Interviewer: The target is a bacterial sigma-70 family RNA polymerase sigma factor.

Target sequence: MNASDNHKDIRSDICDETLFSSLFTKYAKDLHDFLYYKYGERLNPQDKVQEAFIKLWENCGKVSPSKAKSYLFTVANNLMLNAVAHEKVVLKYQKLKPKSHTNEDPEFLMQENQYMKKLQTAIANLTEAQRTAFLLNRIEGKKHREIADMLGISTKAVEKRIYSALNKLREDIKEL

Starting minibinder sequence: DILDVLRKLLDSVDSPNIKKLIKELINSFENLEKHKDSMDYEEYAEQYRPLFILSITLIDIIFDDDDDDQ

A model of the two together, with the target as the first chain:
């Protein structure tokens, strides 16, 4: 009987420092080059590579070694997509006047987030179809055609779902 | 940076209730930044992402933007 059958009882070799280090050596440059060629230098591909490997280590018990490459590329790409979405917001509204420093009311902000909760509720009140299309487009940065392919519907249906979501959110925000 | 956008938006919006919403978002981001060194990346991301979603949603609601990918 082989006693080592129970040694990997966590079901992941990635938590082994030697294997993890070999994954870094094997994939870090390729991951960096992928992010750089796809998104450019300005959104800090190296930082996203580091973040992806840290996330792999923190989740090493949940990711099998055979899936480590796809995990790393998926996580790093999602980190870059969030960064791209963030930059798009800044560029779109660059003409806004710079804010001066102001005193804040800590008691109000620490005890109640009542307006944030109302907006959270408005998003939750969207239908599943509306919310999915809206978040994939506005937060994940997916184009309408990409969402259509993912959901198995027409691009026109995607556009309608996003437009309907925005209209409902605009109606709900008036109640603030 | 989303905080910079929110701070600019605060100065340009007239609605008192929308201003309060923007202030809540700004303070939530600032509080998150104050405590980020006590968090791992997953905890930070879990708290950051809802704030980011709310902020993008608010900006989209306020601005009538019909030049997104048609």
């Amino acid at each position: 009987m082989n006693a080592s059958d129970n040694h990997k009882d966590i079901r992941s070799d990635i938590c082994d420092e030697t294997l993890f280090s070999s994954l870094f050596t094997k994939y870090a440059k390729d991951l960096h080059d992928f992010l750089y060629y796809k998104y450019g230098e300005r959104l800090n591909p190296q930082d996203k590579v580091q973040e992806a490997f840290i996330k792999l280590w923190e989740n090493c018990g949940k990711v099998s070694p055979s899936k480590a490459k796809s995990y790393l590329f998926t996580v790093a790409n999602n980190l870059m997509l969030n960064a791209v979405a963030h930059e798009k917001v800044v560029l779109k509204y660059q003409k806004l006047k710079p804010k001066s420093h102001t005193n804040e009311d800590p008691e109000f902000l620490m005890q109640e987030n009542q307006y944030m909760k109302k907006l959270q509720t408005a998003i939750a009140n969207l239908t599943e179809a509306q919310r999915t299309a809206f978040l994939l487009n506005r937060i994940e940065g997916k184009k309408h055609r990409e969402i259509a392919d993912m959901l198995g519907i027409s691009t026109k249906a995607v556009e309608k779902r996003i437009y309907s979501a925005l209209n409902k959110l605009r109606e709900d925000i008036k109640e603030l | 940076d989303i905080l910079d956008v929110l701070r600019k938006l605060l100065d340009s919006v007239d609605s008192p209730n929308i201003k309060k919403l923007i202030k809540e978002l700004i303070n939530s981001f600032e509080n998150l930044e104050k405590h980020k060194d006590s968090m791992d990346y997953e905890e930070y991301a879990e708290q950051y992402r809802p704030l980011f979603i709310l902020s993008i949603t608010l900006i989209d609601i306020i601005f009538d933007d019909d030049d997104d990918d048609q």

Designer: All the structures here, and every verdict on whether a mutation helps, harms or preserves binding, are computed rather than measured.

Interviewer: The first trial puts I2Q and T57L into the binder. Is that a gain or a loss?

Designer: A large predicted loss, with no reliable binding pose. I2, in helix 1, has no steady contact, while T57, in helix 3, rests against the target's I123 and F134. Leucine may fit that hydrophobic spot poorly, but I can't separate the two mutations.

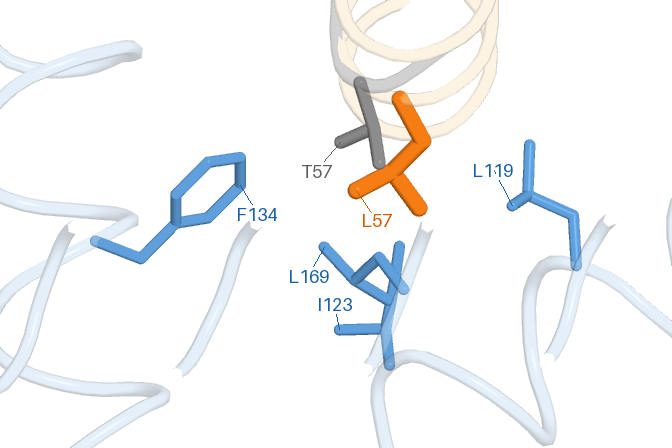
T57L overlaid on the earlier pose near I123 and F134, with the old side chain gray, the new one orange and target residues blue. Here and below, any dashes link polar atoms that lie close in one sampled model; a bond that most other predictions lack is treated as absent in the text.

Interviewer: Would ordering F52L with L54K give me a better binder?

Designer: No, a far worse one is predicted, and its placement is uncertain. In helix 3, F52 touches the target's I139, and L54 nestles among its M116, L119 and Q120. Burying lysine's charge there would plausibly be costly, though losing the aromatic ring may matter too.

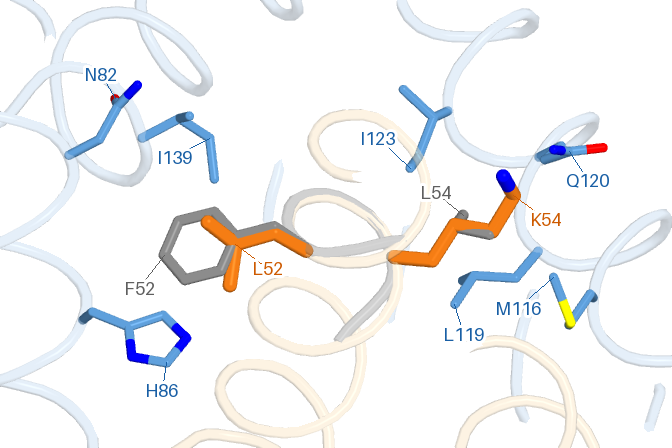
L54K and F52L overlaid on the earlier pose, with target M116, L119, Q120 and I139.

Interviewer: Is binding preserved with V5P and L58Y?

Designer: No, it is predicted to fall sharply, leaving no trustworthy pose. V5 contacts the target's V89, and L58 grazes its L119 and I173. Proline could disrupt helix 1, and tyrosine could crowd the space around helix 3.

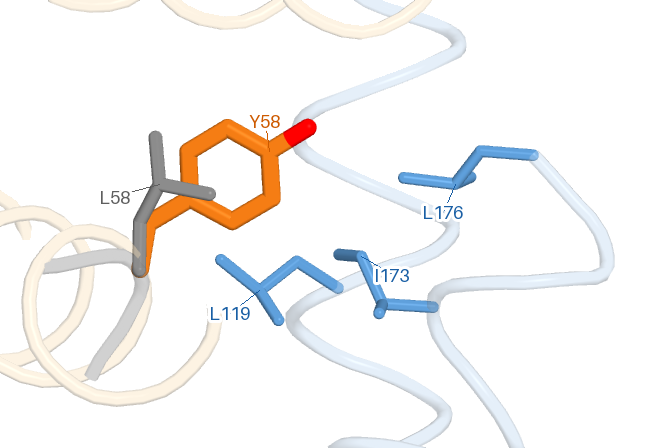
L58Y overlaid on the earlier pose, beside target L119, I173 and L176.

Interviewer: How do you see I2R with E24R, as a gain or a loss?

Designer: A heavy loss in the prediction, without a convincing pose. Unlike I2, E24 in helix 2 is closely engaged: it lies against the target's N113, Y115 and M116 and hydrogen-bonds to the backbone of Q114, Y115 and M116. A carboxylate suits exposed backbone NH groups at the start of a helix, and arginine cannot accept those bonds.

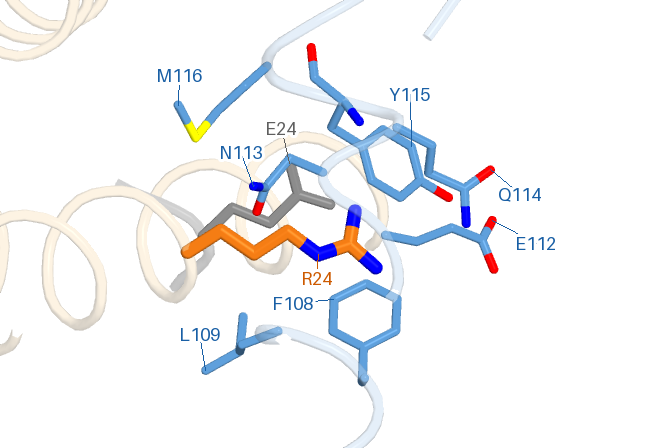
E24R overlaid on the earlier pose, near target N113, Q114, Y115 and M116.

Interviewer: Would S12F plus K20W make a better binder?

Designer: No, the expected binding is much weaker. S12, in helix 1, has no stable partner, whereas phenylalanine reaches the target's Y93. K20, in helix 2, touches the target's Y115, and tryptophan adds P106 and F108. But the pose shifts, and the binder's S28 leaves the target's M116. The new aromatic contacts may come at the expense of the original fit.

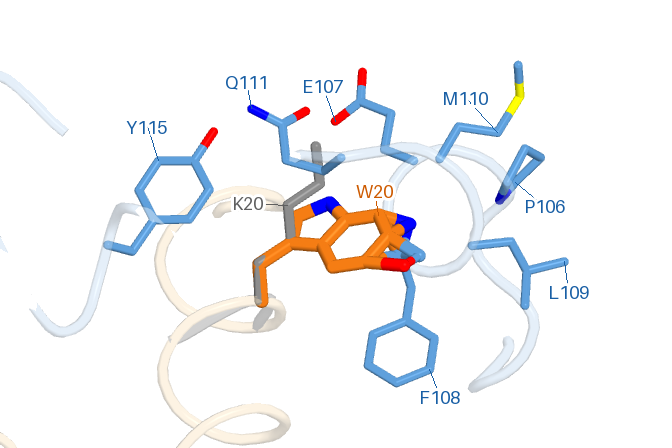
K20W with target P106, F108 and Y115, the old binder overlaid on the new pose.

Interviewer: Does binding survive R7E together with E24R?

Designer: It is predicted to drop steeply, with no dependable pose. R7, in helix 1, has no regular contact to lose. Both trials containing E24R fare alike, which points toward the glutamate's backbone hydrogen bonds, although neither tests that mutation alone.

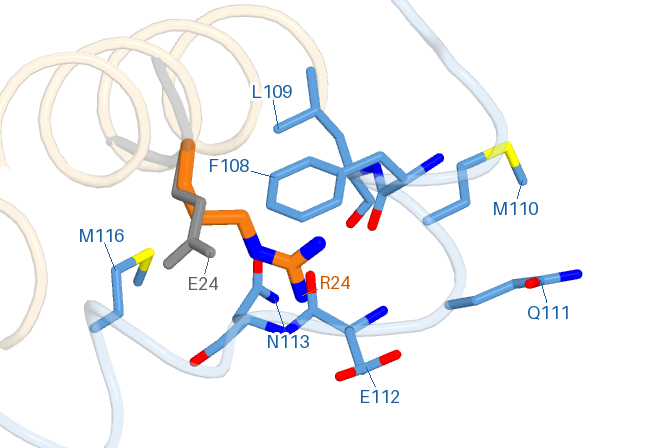
E24R overlaid on the earlier pose, among target F108, E112, N113 and M116.

Interviewer: Is E46R with F52Y a gain or a loss?

Designer: A predicted gain, and it becomes the best design so far. Both sit in helix 3. E46 has no steady contact, while arginine brushes the target's E41, perhaps replacing repulsion with attraction. Y52 keeps the phenylalanine's contact with the target's I139. The pose shifts, and in this design the binder's R49 and I53 also reach the target's Y36 and Y37. Neither mutation can take sole credit.

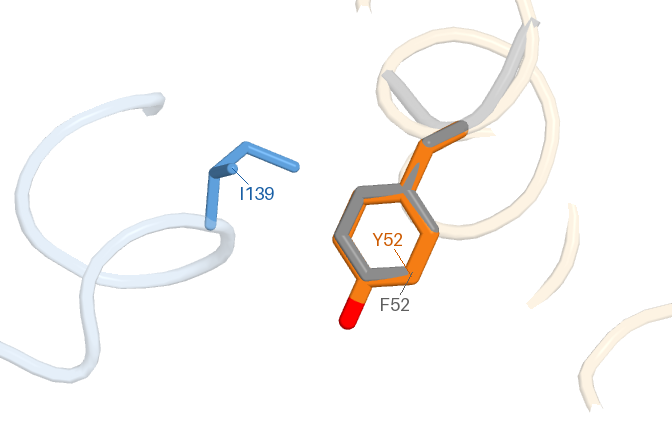
F52Y beside target I139, the old binder overlaid on the new pose.

Interviewer: Building on that, would ordering N17I and K20F get me something better?

Designer: No, something far worse by prediction, with no clear pose. In helix 2, N17 touches the target's Y115 and L176, hydrogen-bonding to the former and to the latter's backbone. Isoleucine's side chain cannot make those bonds. Phenylalanine also replaces the flexible K20 beside Y115, so either change could be responsible.

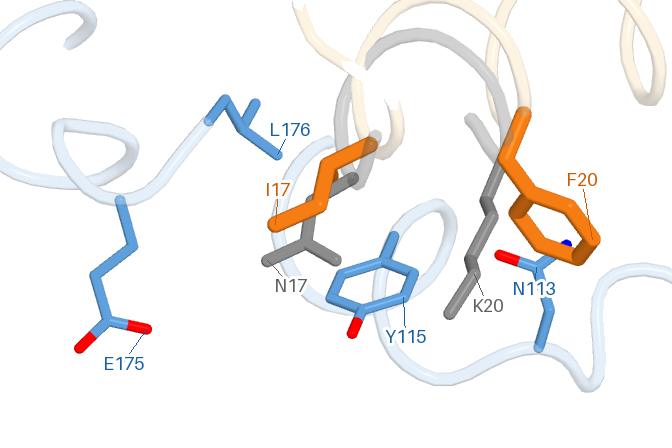
N17I and K20F near target Y115 and L176.

Interviewer: Is binding preserved with L21A and I53L?

Designer: No, the modelled binding is greatly reduced, and no credible pose emerges. L21, in helix 2, covers the target's Y115 and M116, where alanine would probably leave a gap. I53, in helix 3, meets the target's Y36, Y37 and I139. Leucine is just as hydrophobic but branches differently, which might matter there.

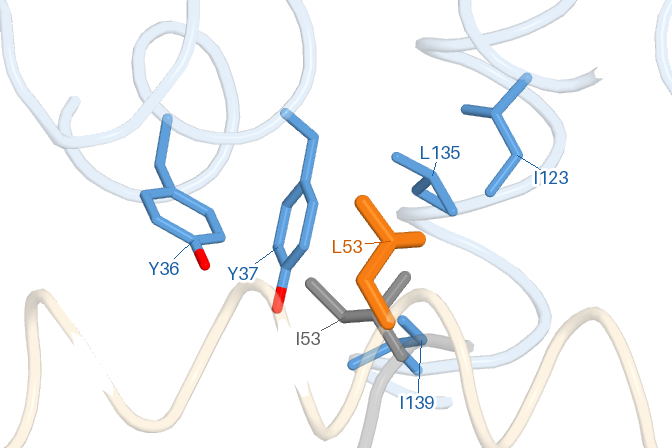
I53L with target Y36, Y37 and I139.

Interviewer: What about E24L with L54I, gain or loss?

Designer: A large computed loss. L24 still touches the target's N113 and M116, but the backbone hydrogen bonds vanish. I54 keeps the leucine's partners. Helix 3 picks up the target's L135 and L169, while the binder's I18, K20 and S28 lose contacts. I infer that helix 2 loosens without its glutamate anchor.

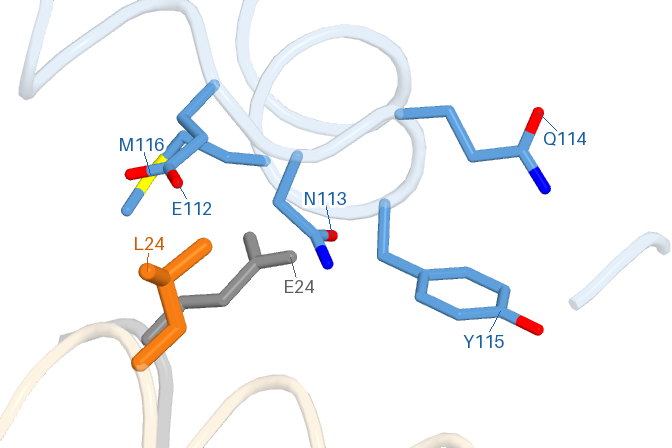
E24L beside target N113, Q114, Y115 and M116.

Interviewer: Would R49K with P50V give me a better binder?

Designer: No, a roughly equivalent one is predicted, so neither mutation is kept. R49, in helix 3, forms salt bridges with the target's D33 and E140, leans on Y36 and hydrogen-bonds to Y37. Lysine retains the E140 and Y37 links, which may be enough. V50 skims the target's Y36, as proline does, and also Q120. The binder's F63 gains a backbone hydrogen bond to the target's R170.

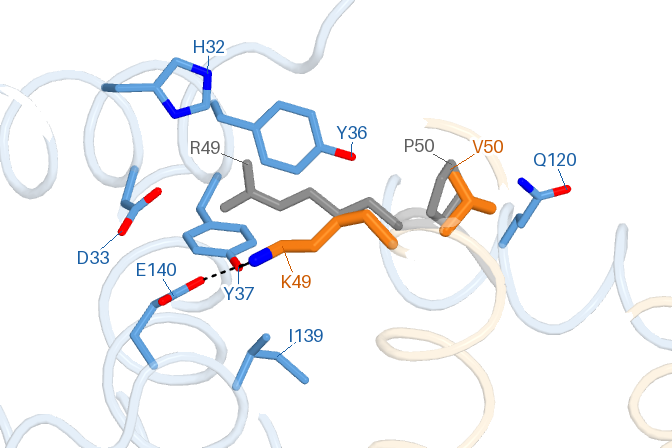
R49K and P50V with target D33, Y36, Y37, Q120 and E140.

Interviewer: Does binding hold up with M39I and R49Y?

Designer: No, it is expected to weaken greatly. Position 39, in a binder loop, has no lasting contact either way. Y49 touches the target's Y36 and I139 and hydrogen-bonds to Y37 and E140, but forms no salt bridges. The binder's I53 also loses the target's Y37. Neutral hydrogen bonds seem a poor substitute for charge here.

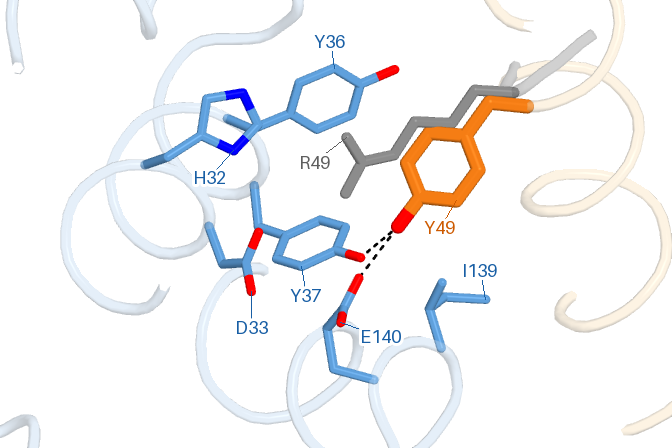
R49Y among target D33, Y36, Y37, I139 and E140.

Interviewer: In your view, is I53E with I61A a gain or a loss?

Designer: A large loss, as predicted for the pair. E53 keeps the target's I139 but loses Y36 and Y37. Near the end of helix 3, A61 still touches the target's R170 and I173, but loses L169 and the backbone hydrogen bond to R170. The pose shifts, and the binder's T57 reaches L169 instead. Both mutations remove hydrophobic surface, a likely cost.

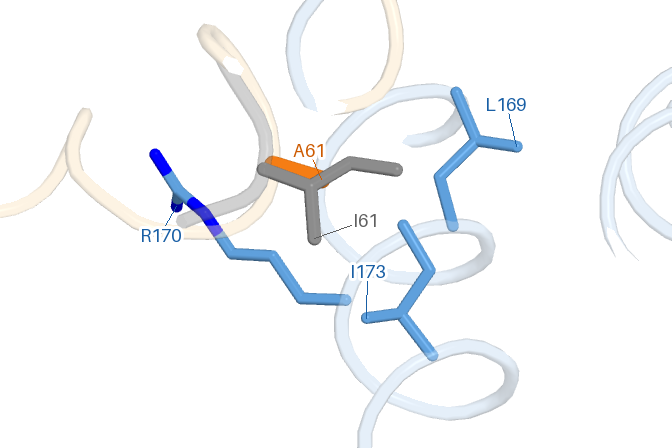
I61A near target L169, R170 and I173, the old binder overlaid on the new pose.

Interviewer: Should I expect a better binder from L21P and E24Q?

Designer: No, the prediction is much worse. P21 keeps the target's Y115, loses M116 and may distort helix 2. Q24 hydrogen-bonds to the backbone of the target's Q111 instead of Q114 through M116. The binder's I18 and S28 also lose their partners, consistent with a poorly seated helix.

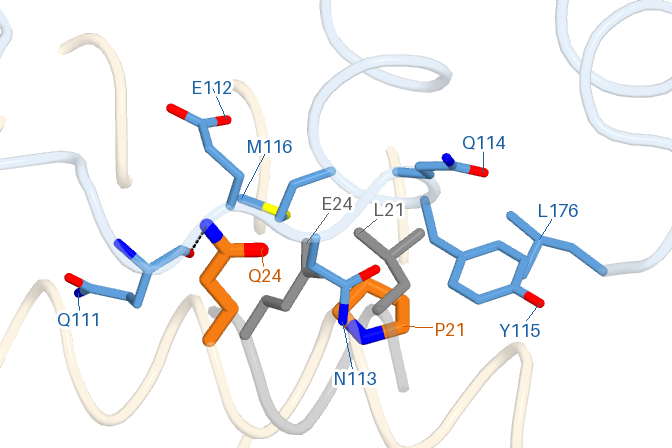
E24Q and L21P with target Q111, Q114, Y115 and M116.

Interviewer: Is binding preserved with V5A and D64G?

Designer: Preserved and improved, according to the prediction, so this is now the best design so far. By this stage V5 has no steady contact, and neither does alanine. D64, in the loop after helix 3, has a salt bridge to the target's R170, which glycine only grazes. The contacts don't explain the improvement.

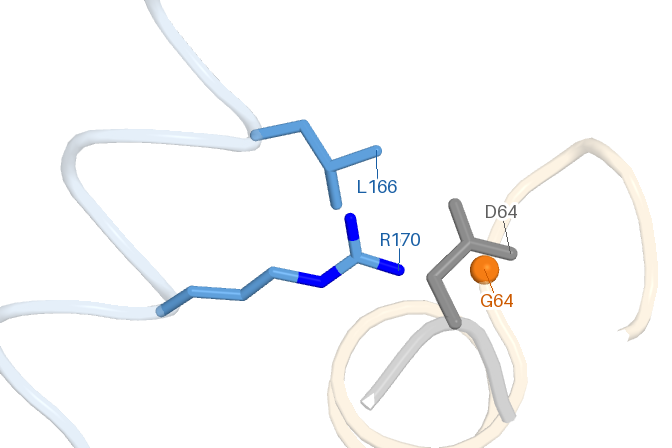
D64G near target L166 and R170.

Interviewer: On that design, is E24Q with R49L a gain or a loss?

Designer: A large predicted loss. Q24 stays against the target's N113, Y115 and M116, but trades the glutamate's hydrogen bonding for the backbone of E112. L49 keeps only the target's Y36. The binder's I56 gains the target's R138, while S28 loses M116. Both charged anchors go at once, so their costs can't be separated.

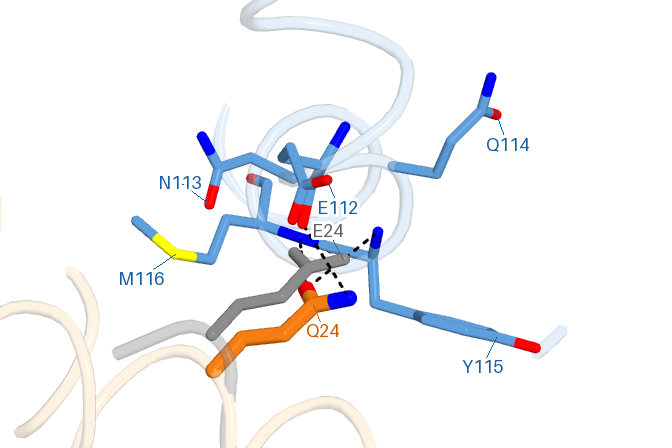
E24Q beside target E112, N113, Y115 and M116.

Interviewer: Would ordering L54M with T57W improve on what I have?

Designer: No, it is modelled as a far worse binder. M54 loses the target's M116. W57 reaches beyond the target's I123 and F134 to L126, R131, A165, L166 and L169. Yet the pose shifts, and the binder's R46 loses the target's E41, while R49 loses Y36 and Y37. As with leucine, the extra bulk at 57 may not fit the original arrangement.

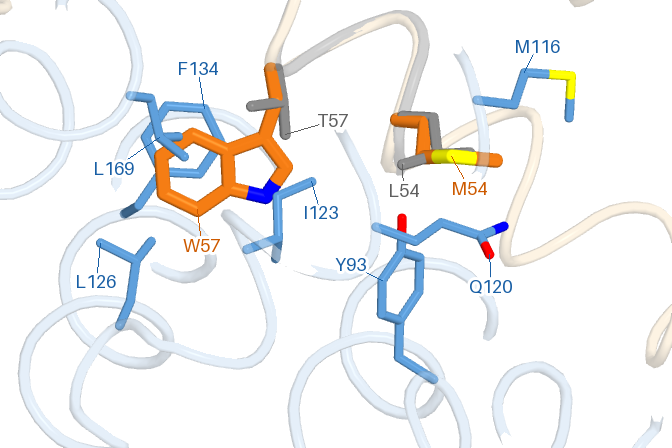
T57W and L54M with target M116, I123, F134 and L169, the old binder overlaid on the new pose.

Interviewer: Is binding preserved with R49I and P50V?

Designer: No, it is predicted to fall a long way. I49 holds no steady contact, and V50 just brushes the target's Q120. The pose shifts, parting the binder's I18 from the target's I173, and R46 from E41. P50V is tolerated alongside lysine at 49, albeit in an earlier design, so the missing positive charge is the likelier cause.

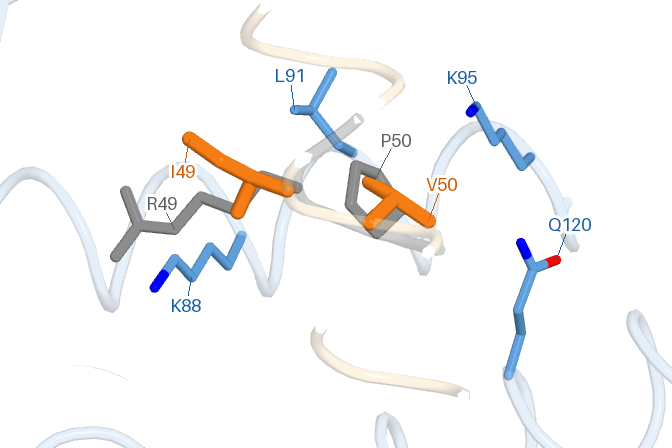
R49I and P50V with target K88, L91, K95 and Q120, the old binder overlaid on the new pose.

Interviewer: Which design is best overall?

Designer: The one carrying V5A, E46R, F52Y and D64G. It is predicted to bind better than the start, with a confidently modelled interface.

Final sequence: DILDALRKLLDSVDSPNIKKLIKELINSFENLEKHKDSMDYEEYARQYRPLYILSITLIDIIFGDDDDDQ

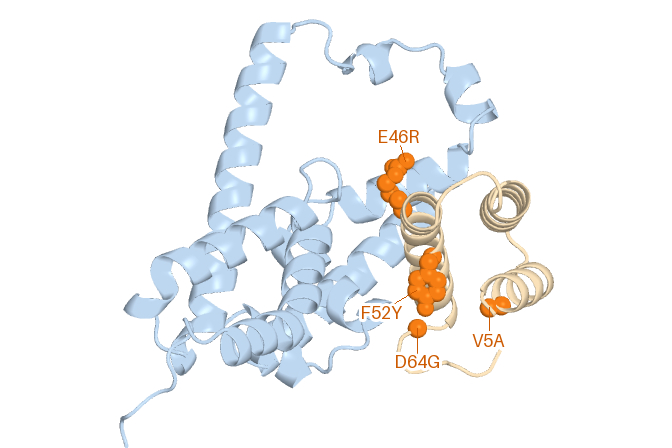
The final complex, with the target pale blue, the binder pale orange and side chains differing from the start as orange spheres.

Interviewer: What does this target want from a binder?

Designer: The predictions favor two charged anchors around a hydrophobic face, though paired mutations make each position's role an inference. In helix 2, they favor glutamate at 24 for the target's backbone from Q114 to M116, a hydrogen-bonding asparagine at 17, and leucine at 21 against Y115 and M116. In helix 3, they favor arginine or lysine at 49 for the target's E140 and Y37, and arginine at 46 paired with tyrosine at 52.

The binder's I53, L54 and I61 supply hydrophobic contact, with a small threonine at 57. Its D60 pairs with the target's R138, although no trial tests that position.

The predictions argue against replacing E24, neutralizing 49, enlarging 20 or 57, putting charge at 53 or 54, shrinking 21 or 61, and adding proline to helices 1 and 2. Extra contacts from a bulky side chain are no advantage in these models when the rest of the binder shifts out of place.